Reading a nanobody interface with a STAS domain

A charged arginine sits beside a strip of valine and leucine side chains on the helical surface of our target, a STAS domain-containing protein from Nocardioides. The binder is a nanobody of 112 residues.

Target sequence: MHFHQFTAVQHGDAVTLGGVIDELSLHELRTVLEHKVGKGALVVDLSHVEYLASIGVNELVAALRRAPSDSPVTLRAVRGSIAQVVMEMNGLPHATELTLPVEERSREVEAH

Starting design: EVQLVESGGGLVQAGGSLRLSCVASGISPLSDLMAWYRQPPGNERDWVATILKERTYYADSVKGRFTVSRDNAKNTLYLQMNSLEPEDTATYYCWDYDKRIWGQGTLVTVSS

Backbone model:
Amino acid sequence: MHFHQFTAVQHGDAVTLGGVIDELSLHELRTVLEHKVGKGALVVDLSHVEYLASIGVNELVAALRRAPSDSPVTLRAVRGSIAQVVMEMNGLPHATELTLPVEERSREVEAH
Amino acid sequence: EVQLVESGGGLVQAGGSLRLSCVASGISPLSDLMAWYRQPPGNERDWVATILKERTYYADSVKGRFTVSRDNAKNTLYLQMNSLEPEDTATYYCWDYDKRIWGQGTLVTVSS
Repeated sequence: MHFHQFTAVQHGDAVTLGGVIDELSLHELRTVLEHKVGKGALVVDLSHVEYLASIGVNELVAALRRAPSDSPVTLRAVRGSIAQVVMEMNGLPHATELTLPVEERSREVEAH
Repeated sequence: EVQLVESGGGLVQAGGSLRLSCVASGISPLSDLMAWYRQPPGNERDWVATILKERTYYADSVKGRFTVSRDNAKNTLYLQMNSLEPEDTATYYCWDYDKRIWGQGTLVTVSS
């Protein structure tokens, strides 16, 4: 099985994560979250995440715990995606989408 | 050795209300991140609600009808369930994120 490398696409109040979240990508994930958390409401979309290891779950929880009440973090994923199932099984608060947002494709291209 | 114990389940008519409780055995504090799940007969376990510190999150199916809360002095997590419907019939479980444990469950039956 071949997985895609970790990606993080930042646009406005949102970050779209993709690929593999594990020990190898954890530093990159942490860096992105440290730059965004506490600086306004943040949506972290995990719909494109292909693998979410427990250390990645812990990092998402840490971001939720660090978030000030006036600058909350919202985790979001399409129902049935790998990350949605993992977050549900671990009790993480998240918003569930029925379909992938089309807007992400246009912004992802521009962000590179 | 820590166990979570749910209570407050029972038989109720549609439109009725119940309050569920979850306590940890001993003097172990509940995590600031706690969740309620339910398992309808013959179905998989579904997420119901999460509380992280003072912030609450709900599945769409229970929004406006259910309220999760906690009393730190009593080390107790609550789920207030109002306007109950037959579809709410399930065994309800609490989940403590830091302890990584489930309770034994409490059965809620809503008759039409």

Every structure here is a model, and every verdict on binding is computed from a modelled interface rather than measured. Numbering is sequential along each chain, not by an antibody scheme. Edits are always in the binder, and each variant is built on and compared with the best design so far.

Does binding survive Asp32→Leu intact? Prediction: yes, roughly intact. Asp32, in CDR1, forms a salt bridge with that arginine, the target's Arg65. Leucine makes no steady contact, and the binder adopts a different pose, so the tie does not show that the bridge is dispensable in the original one. The starting design stays.

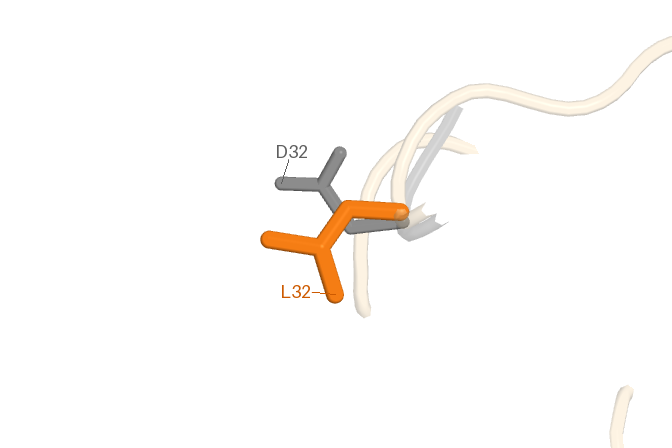
Asp32→Leu, with the old binder laid onto the new pose, the old side chain gray and the new one orange; target residues, blue in these close-ups, are too distant to be drawn. Each close-up shows one of several predicted models, with close polar atoms joined by dashes; only those that persist from model to model count as bonds in the text.

How does Tyr97→Met affect the bound state? Prediction: it is strongly destabilised. Tyr97, in CDR3, lies against the target's Val57, Val61 and Leu92 and hydrogen bonds to its Asn58. With methionine, no reliable pose emerges. A flexible chain may be a poor substitute for a broad, rigid ring on this hydrophobic patch.

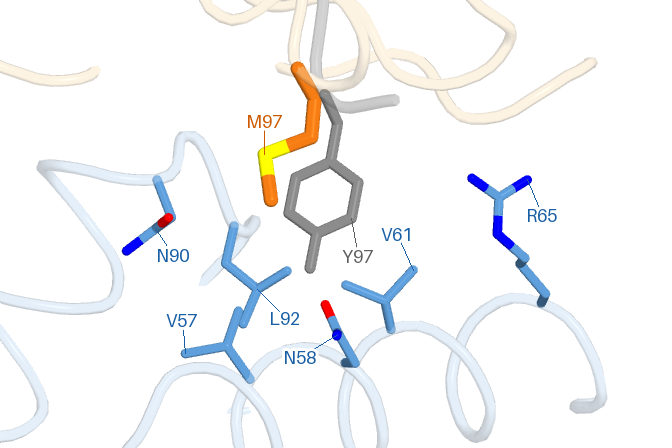
Tyr97→Met, with target residues Val57, Asn58, Val61, Arg65, Asn90 and Leu92.

What is the expected affinity change for Leu33→Gly? Prediction: a large decrease. Leu33, in CDR1, rests on the target's Val61. Glycine removes that nonpolar side chain and loosens the backbone, either of which could explain why the binder can no longer be placed with confidence.

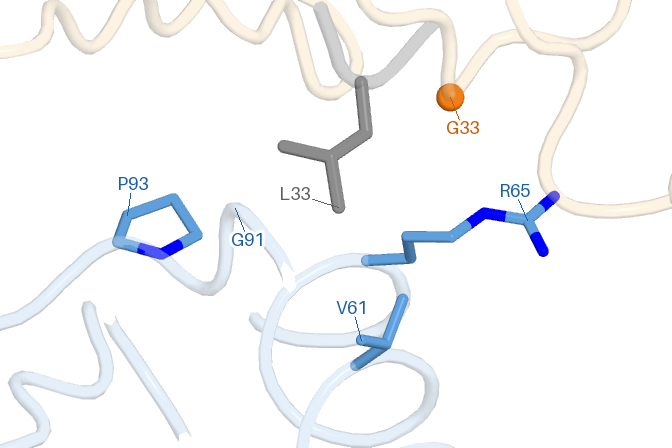
Leu33→Gly, with target residues Val61, Arg65, Gly91 and Pro93.

Would the Asp32→Thr variant bind better or worse? Prediction: much worse. Threonine cannot supply aspartate's charge to the target's Arg65, and the model finds no convincing pose. Leucine also gives up that charge yet holds level in another pose, so the lost bridge alone does not explain this result.

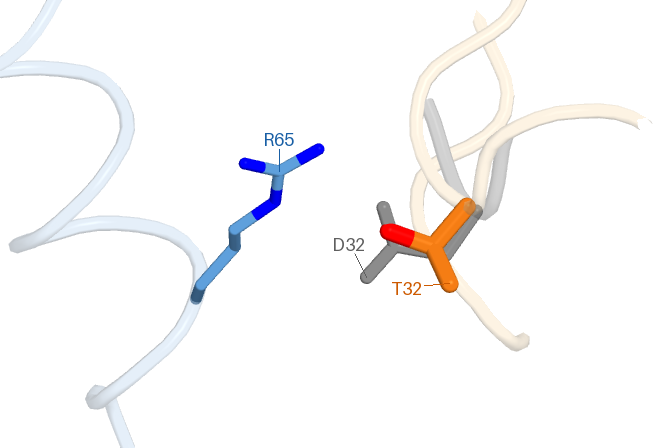
Asp32→Thr laid onto the earlier design's pose, with the target's Arg65.

Should Thr50→Asp be a priority to make? Prediction: no, binding falls sharply. Thr50, in CDR2, hydrogen bonds to the backbone of the target's Gly91 and touches its Pro93. Aspartate leaves the docking uncertain, perhaps because a negative charge is costly to bury beside a proline and backbone carbonyls.

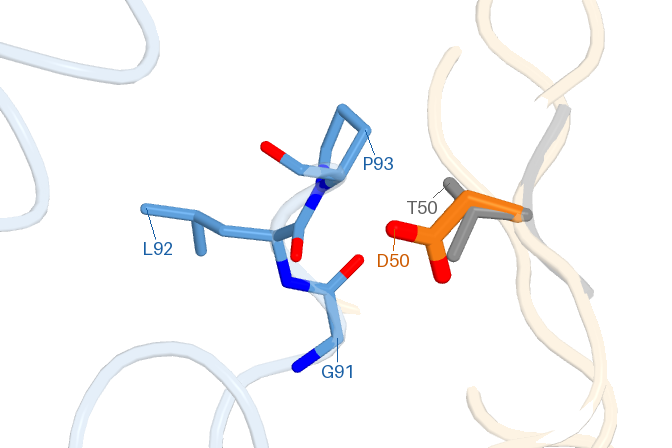
Thr50→Asp laid onto the earlier design's pose, with target residues Gly91, Leu92 and Pro93.

Does binding hold up after Tyr57→Gly? Prediction: no, it weakens greatly. The binder's Tyr57, in CDR2, leans on the target's Pro93, and aromatic rings often pair well with proline. Glycine offers no such surface, and no dependable complex results.

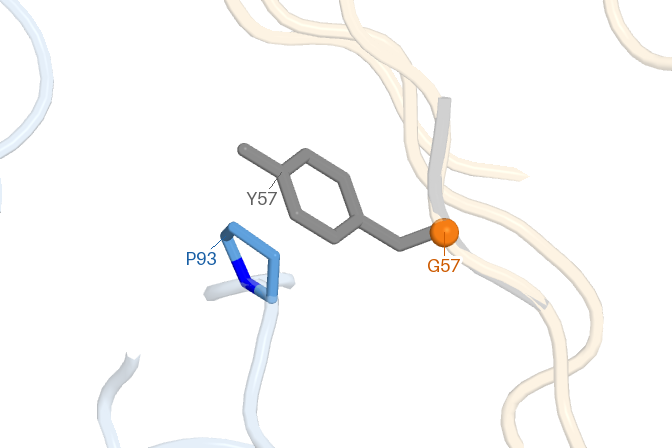
Tyr57→Gly laid onto the earlier design's pose, with the target's Pro93.

What does Tyr57→Leu do to the bound state? Prediction: it destabilises it severely. Leucine keeps a sizeable nonpolar side chain where tyrosine meets the target's Pro93, yet the pose is again unresolved. Hydrophobicity alone seems insufficient, and the flat face of the ring may be what counts.

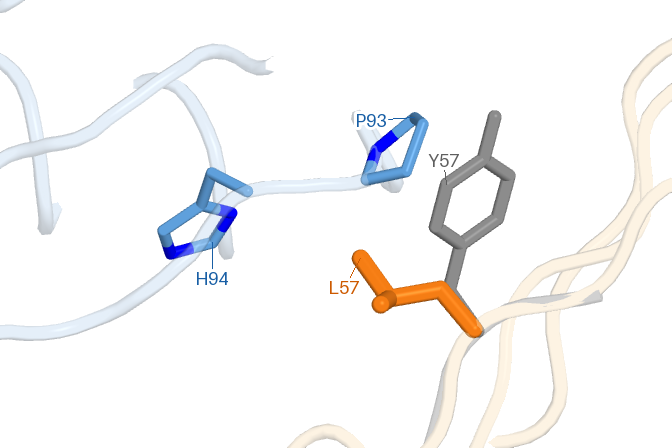
Tyr57→Leu laid onto the earlier design's pose, with target residues Pro93 and His94.

How is affinity expected to change with Leu33→Thr? Prediction: it drops steeply. Threonine is shorter and more polar than the leucine that covers the target's Val61, and it gives no trustworthy pose. Together with the glycine variant, this suggests that the position needs nonpolar reach.

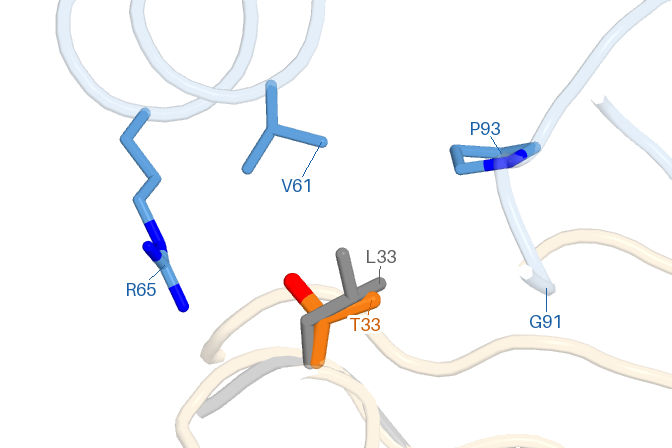
Leu33→Thr laid onto the earlier design's pose, with target residues Val61, Arg65, Gly91 and Pro93.

Is the Leu52→Ile variant a better or worse binder? Prediction: better. Leu52, in CDR2, contacts the target's Leu64. Isoleucine keeps that contact and also reaches Arg65 and Pro93. It is the same size but branches nearer the backbone, which apparently fits the space between the target's helix and loop more closely. This variant becomes the best design so far.

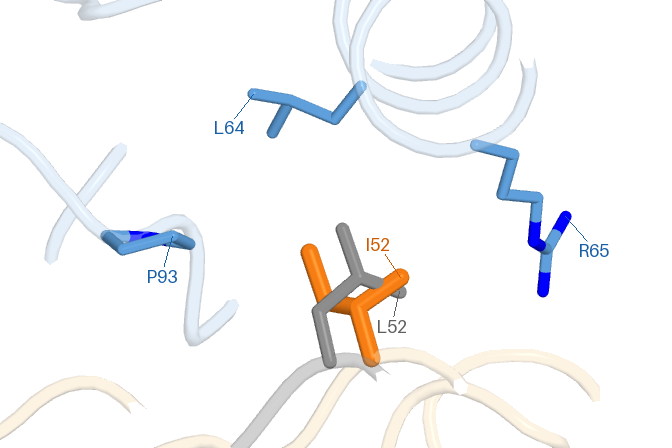
Leu52→Ile, with target residues Leu64, Arg65 and Pro93.

Does Lys53→Tyr deserve priority? Prediction: no, binding is far weaker. Lys53, in CDR2, hydrogen bonds to the backbone of the target's Arg65. With tyrosine, the model cannot settle on a placement. A bulky ring may not fit where the slender lysine does, though the contacts leave the cause open.

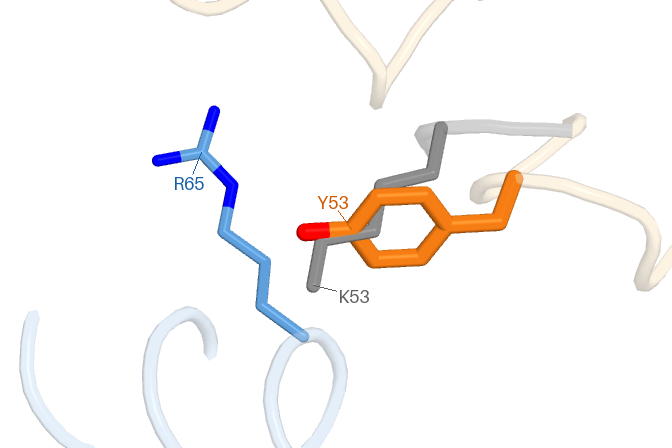
Lys53→Tyr, with the target's Arg65.

Does binding come through Asp98→Lys intact? Prediction: no, it suffers badly. Asp98, in CDR3, shares the target's Arg65 with the binder's Asp32, forming its own salt bridge. Lysine reverses the charge, probably turning attraction into repulsion, and no credible pose remains.

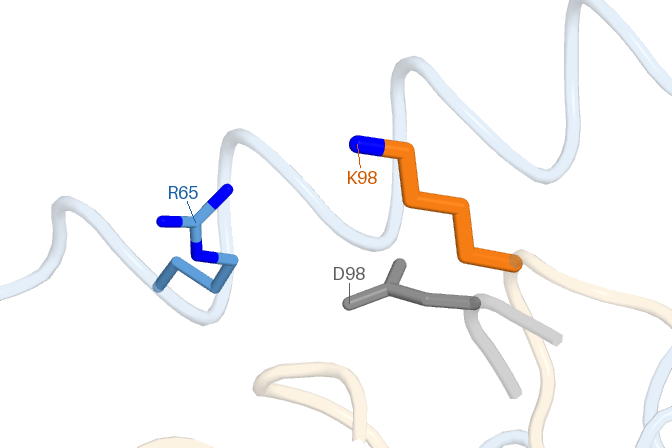
Asp98→Lys, with the target's Arg65.

How does the bound state respond to Tyr97→Leu? Prediction: it is heavily destabilised. In the best design so far, Tyr97 covers the target's Val57 and Val61 and hydrogen bonds to its Asn58. Leucine, like methionine, yields no well-defined complex. Both are hydrophobic, but both lack the ring and the hydroxyl, so these variants cannot tell us which loss matters.

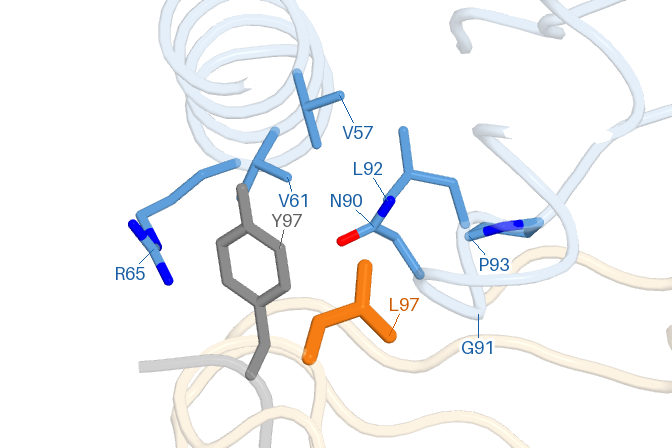
Tyr97→Leu, with target residues Val57, Val61, Arg65, Asn90, Gly91, Leu92 and Pro93.

What affinity change should we expect from Tyr97→Phe? Prediction: an increase. Phenylalanine retains the contacts with the target's Val57 and Val61, gives up the hydrogen bond to Asn58, and now presses against Asn90. This separates ring from hydroxyl: the ring appears to do the work, while the hydroxyl may not repay the cost of shedding water. The best design so far now carries Ile52 and Phe97.

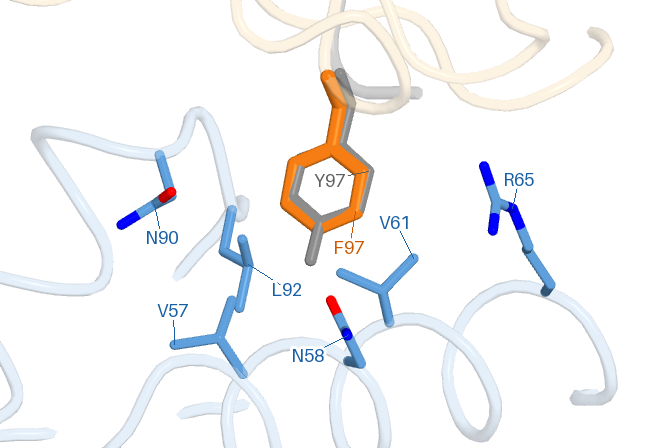
Tyr97→Phe, with target residues Val57, Asn58, Val61, Arg65, Asn90 and Leu92.

Would Ala35→Val bind the target better or worse? Prediction: worse. Ala35, in CDR1, only grazes the target's Gly91. Valine makes firmer contact there, but the binder's Trp95 loses its hydrogen bond to the backbone of the target's Asn90. The added bulk plausibly shifts the fit enough to cost more than it gains, so alanine stays.

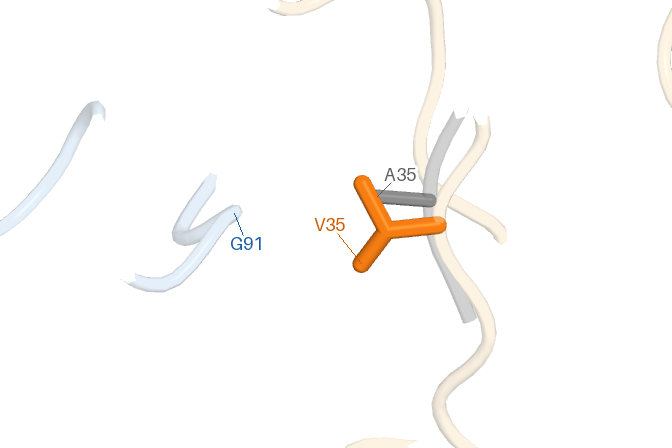
Ala35→Val, with the target's Gly91.

Should Tyr57→Arg be prioritized? Prediction: no, binding declines sharply. Arginine puts a long, charged side chain in place of the ring on the target's Pro93, and the binder's position becomes uncertain. Glycine, leucine and arginine differ widely yet fare alike, which points to the aromatic ring they all lack.

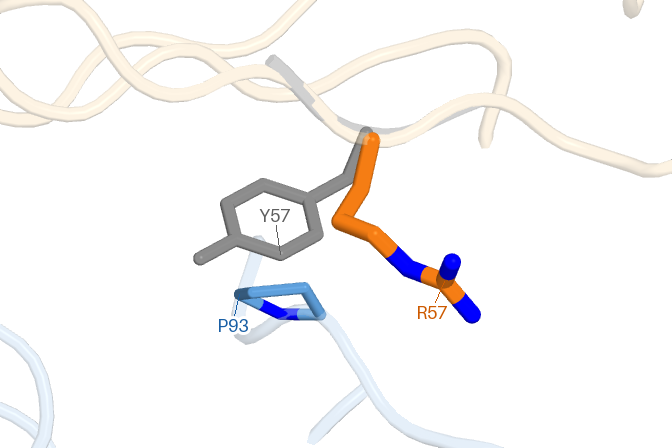
Tyr57→Arg laid onto the earlier design's pose, with the target's Pro93.

Does binding withstand Phe97→Ala? Prediction: no, it weakens drastically. Phe97 spans the target's Val57, Val61 and Asn90, an area that alanine's methyl group is presumably too small to cover. No reliable pose is found, as with methionine and leucine here.

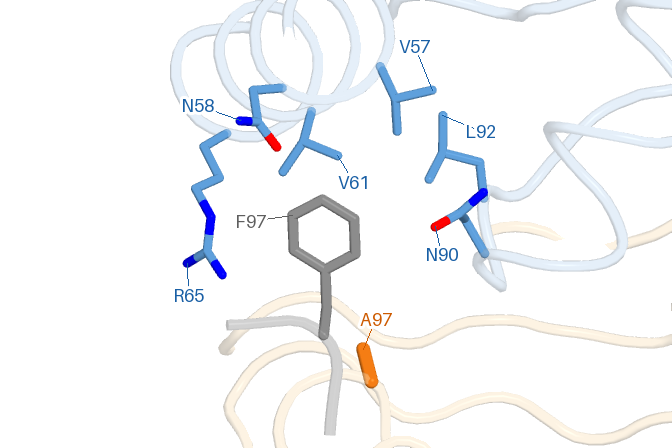
Phe97→Ala, with target residues Val57, Asn58, Val61, Arg65, Asn90 and Leu92.

The best design overall carries Leu52→Ile and Tyr97→Phe. It is predicted to bind far better than the start, although its modelled interface is only moderately confident.

Final design: EVQLVESGGGLVQAGGSLRLSCVASGISPLSDLMAWYRQPPGNERDWVATIIKERTYYADSVKGRFTVSRDNAKNTLYLQMNSLEPEDTATYYCWDFDKRIWGQGTLVTVSS

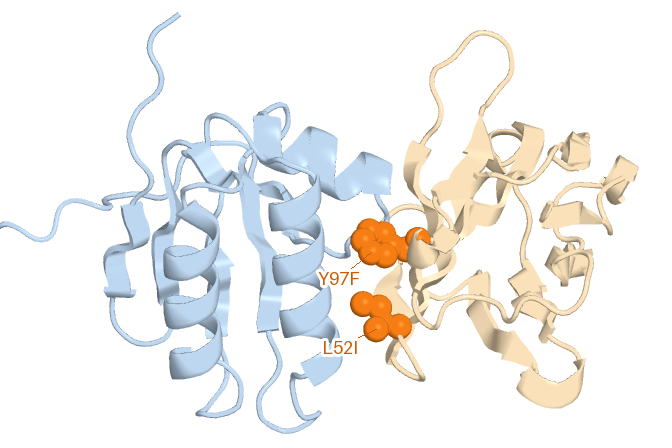
The final complex, with the target pale blue, the binder pale orange and the edited side chains, Ile52 and Phe97, as orange spheres.

So what does this target want? The predictions favor close nonpolar packing. At binder position 97 they favor an aromatic ring, phenylalanine over tyrosine, against the target's Val57, Val61 and Asn90. They favor leucine at 33 against Val61, tyrosine at 57 against Pro93, and isoleucine at 52, which in the final model touches Leu64 and Pro93.

Around that core, the predictions favor keeping the binder's Asp98 opposite the target's Arg65, with Asp32 as a partner whose role is less clear. Thr50 and Lys53 are worth keeping for their hydrogen bonds to the target's backbone, and a small residue at 35 appears to preserve the one made by Trp95. The binder's Tyr37 and Arg55 also bond to the target's backbone, and Arg100 to its Asn58, but these positions are untested, as is Trp95 itself.

The predictions argue against non-aromatic replacements at 57 or 97, a smaller or polar residue at 33, threonine at 32, aspartate at 50, tyrosine at 53, extra bulk at 35 and a positive charge at 98.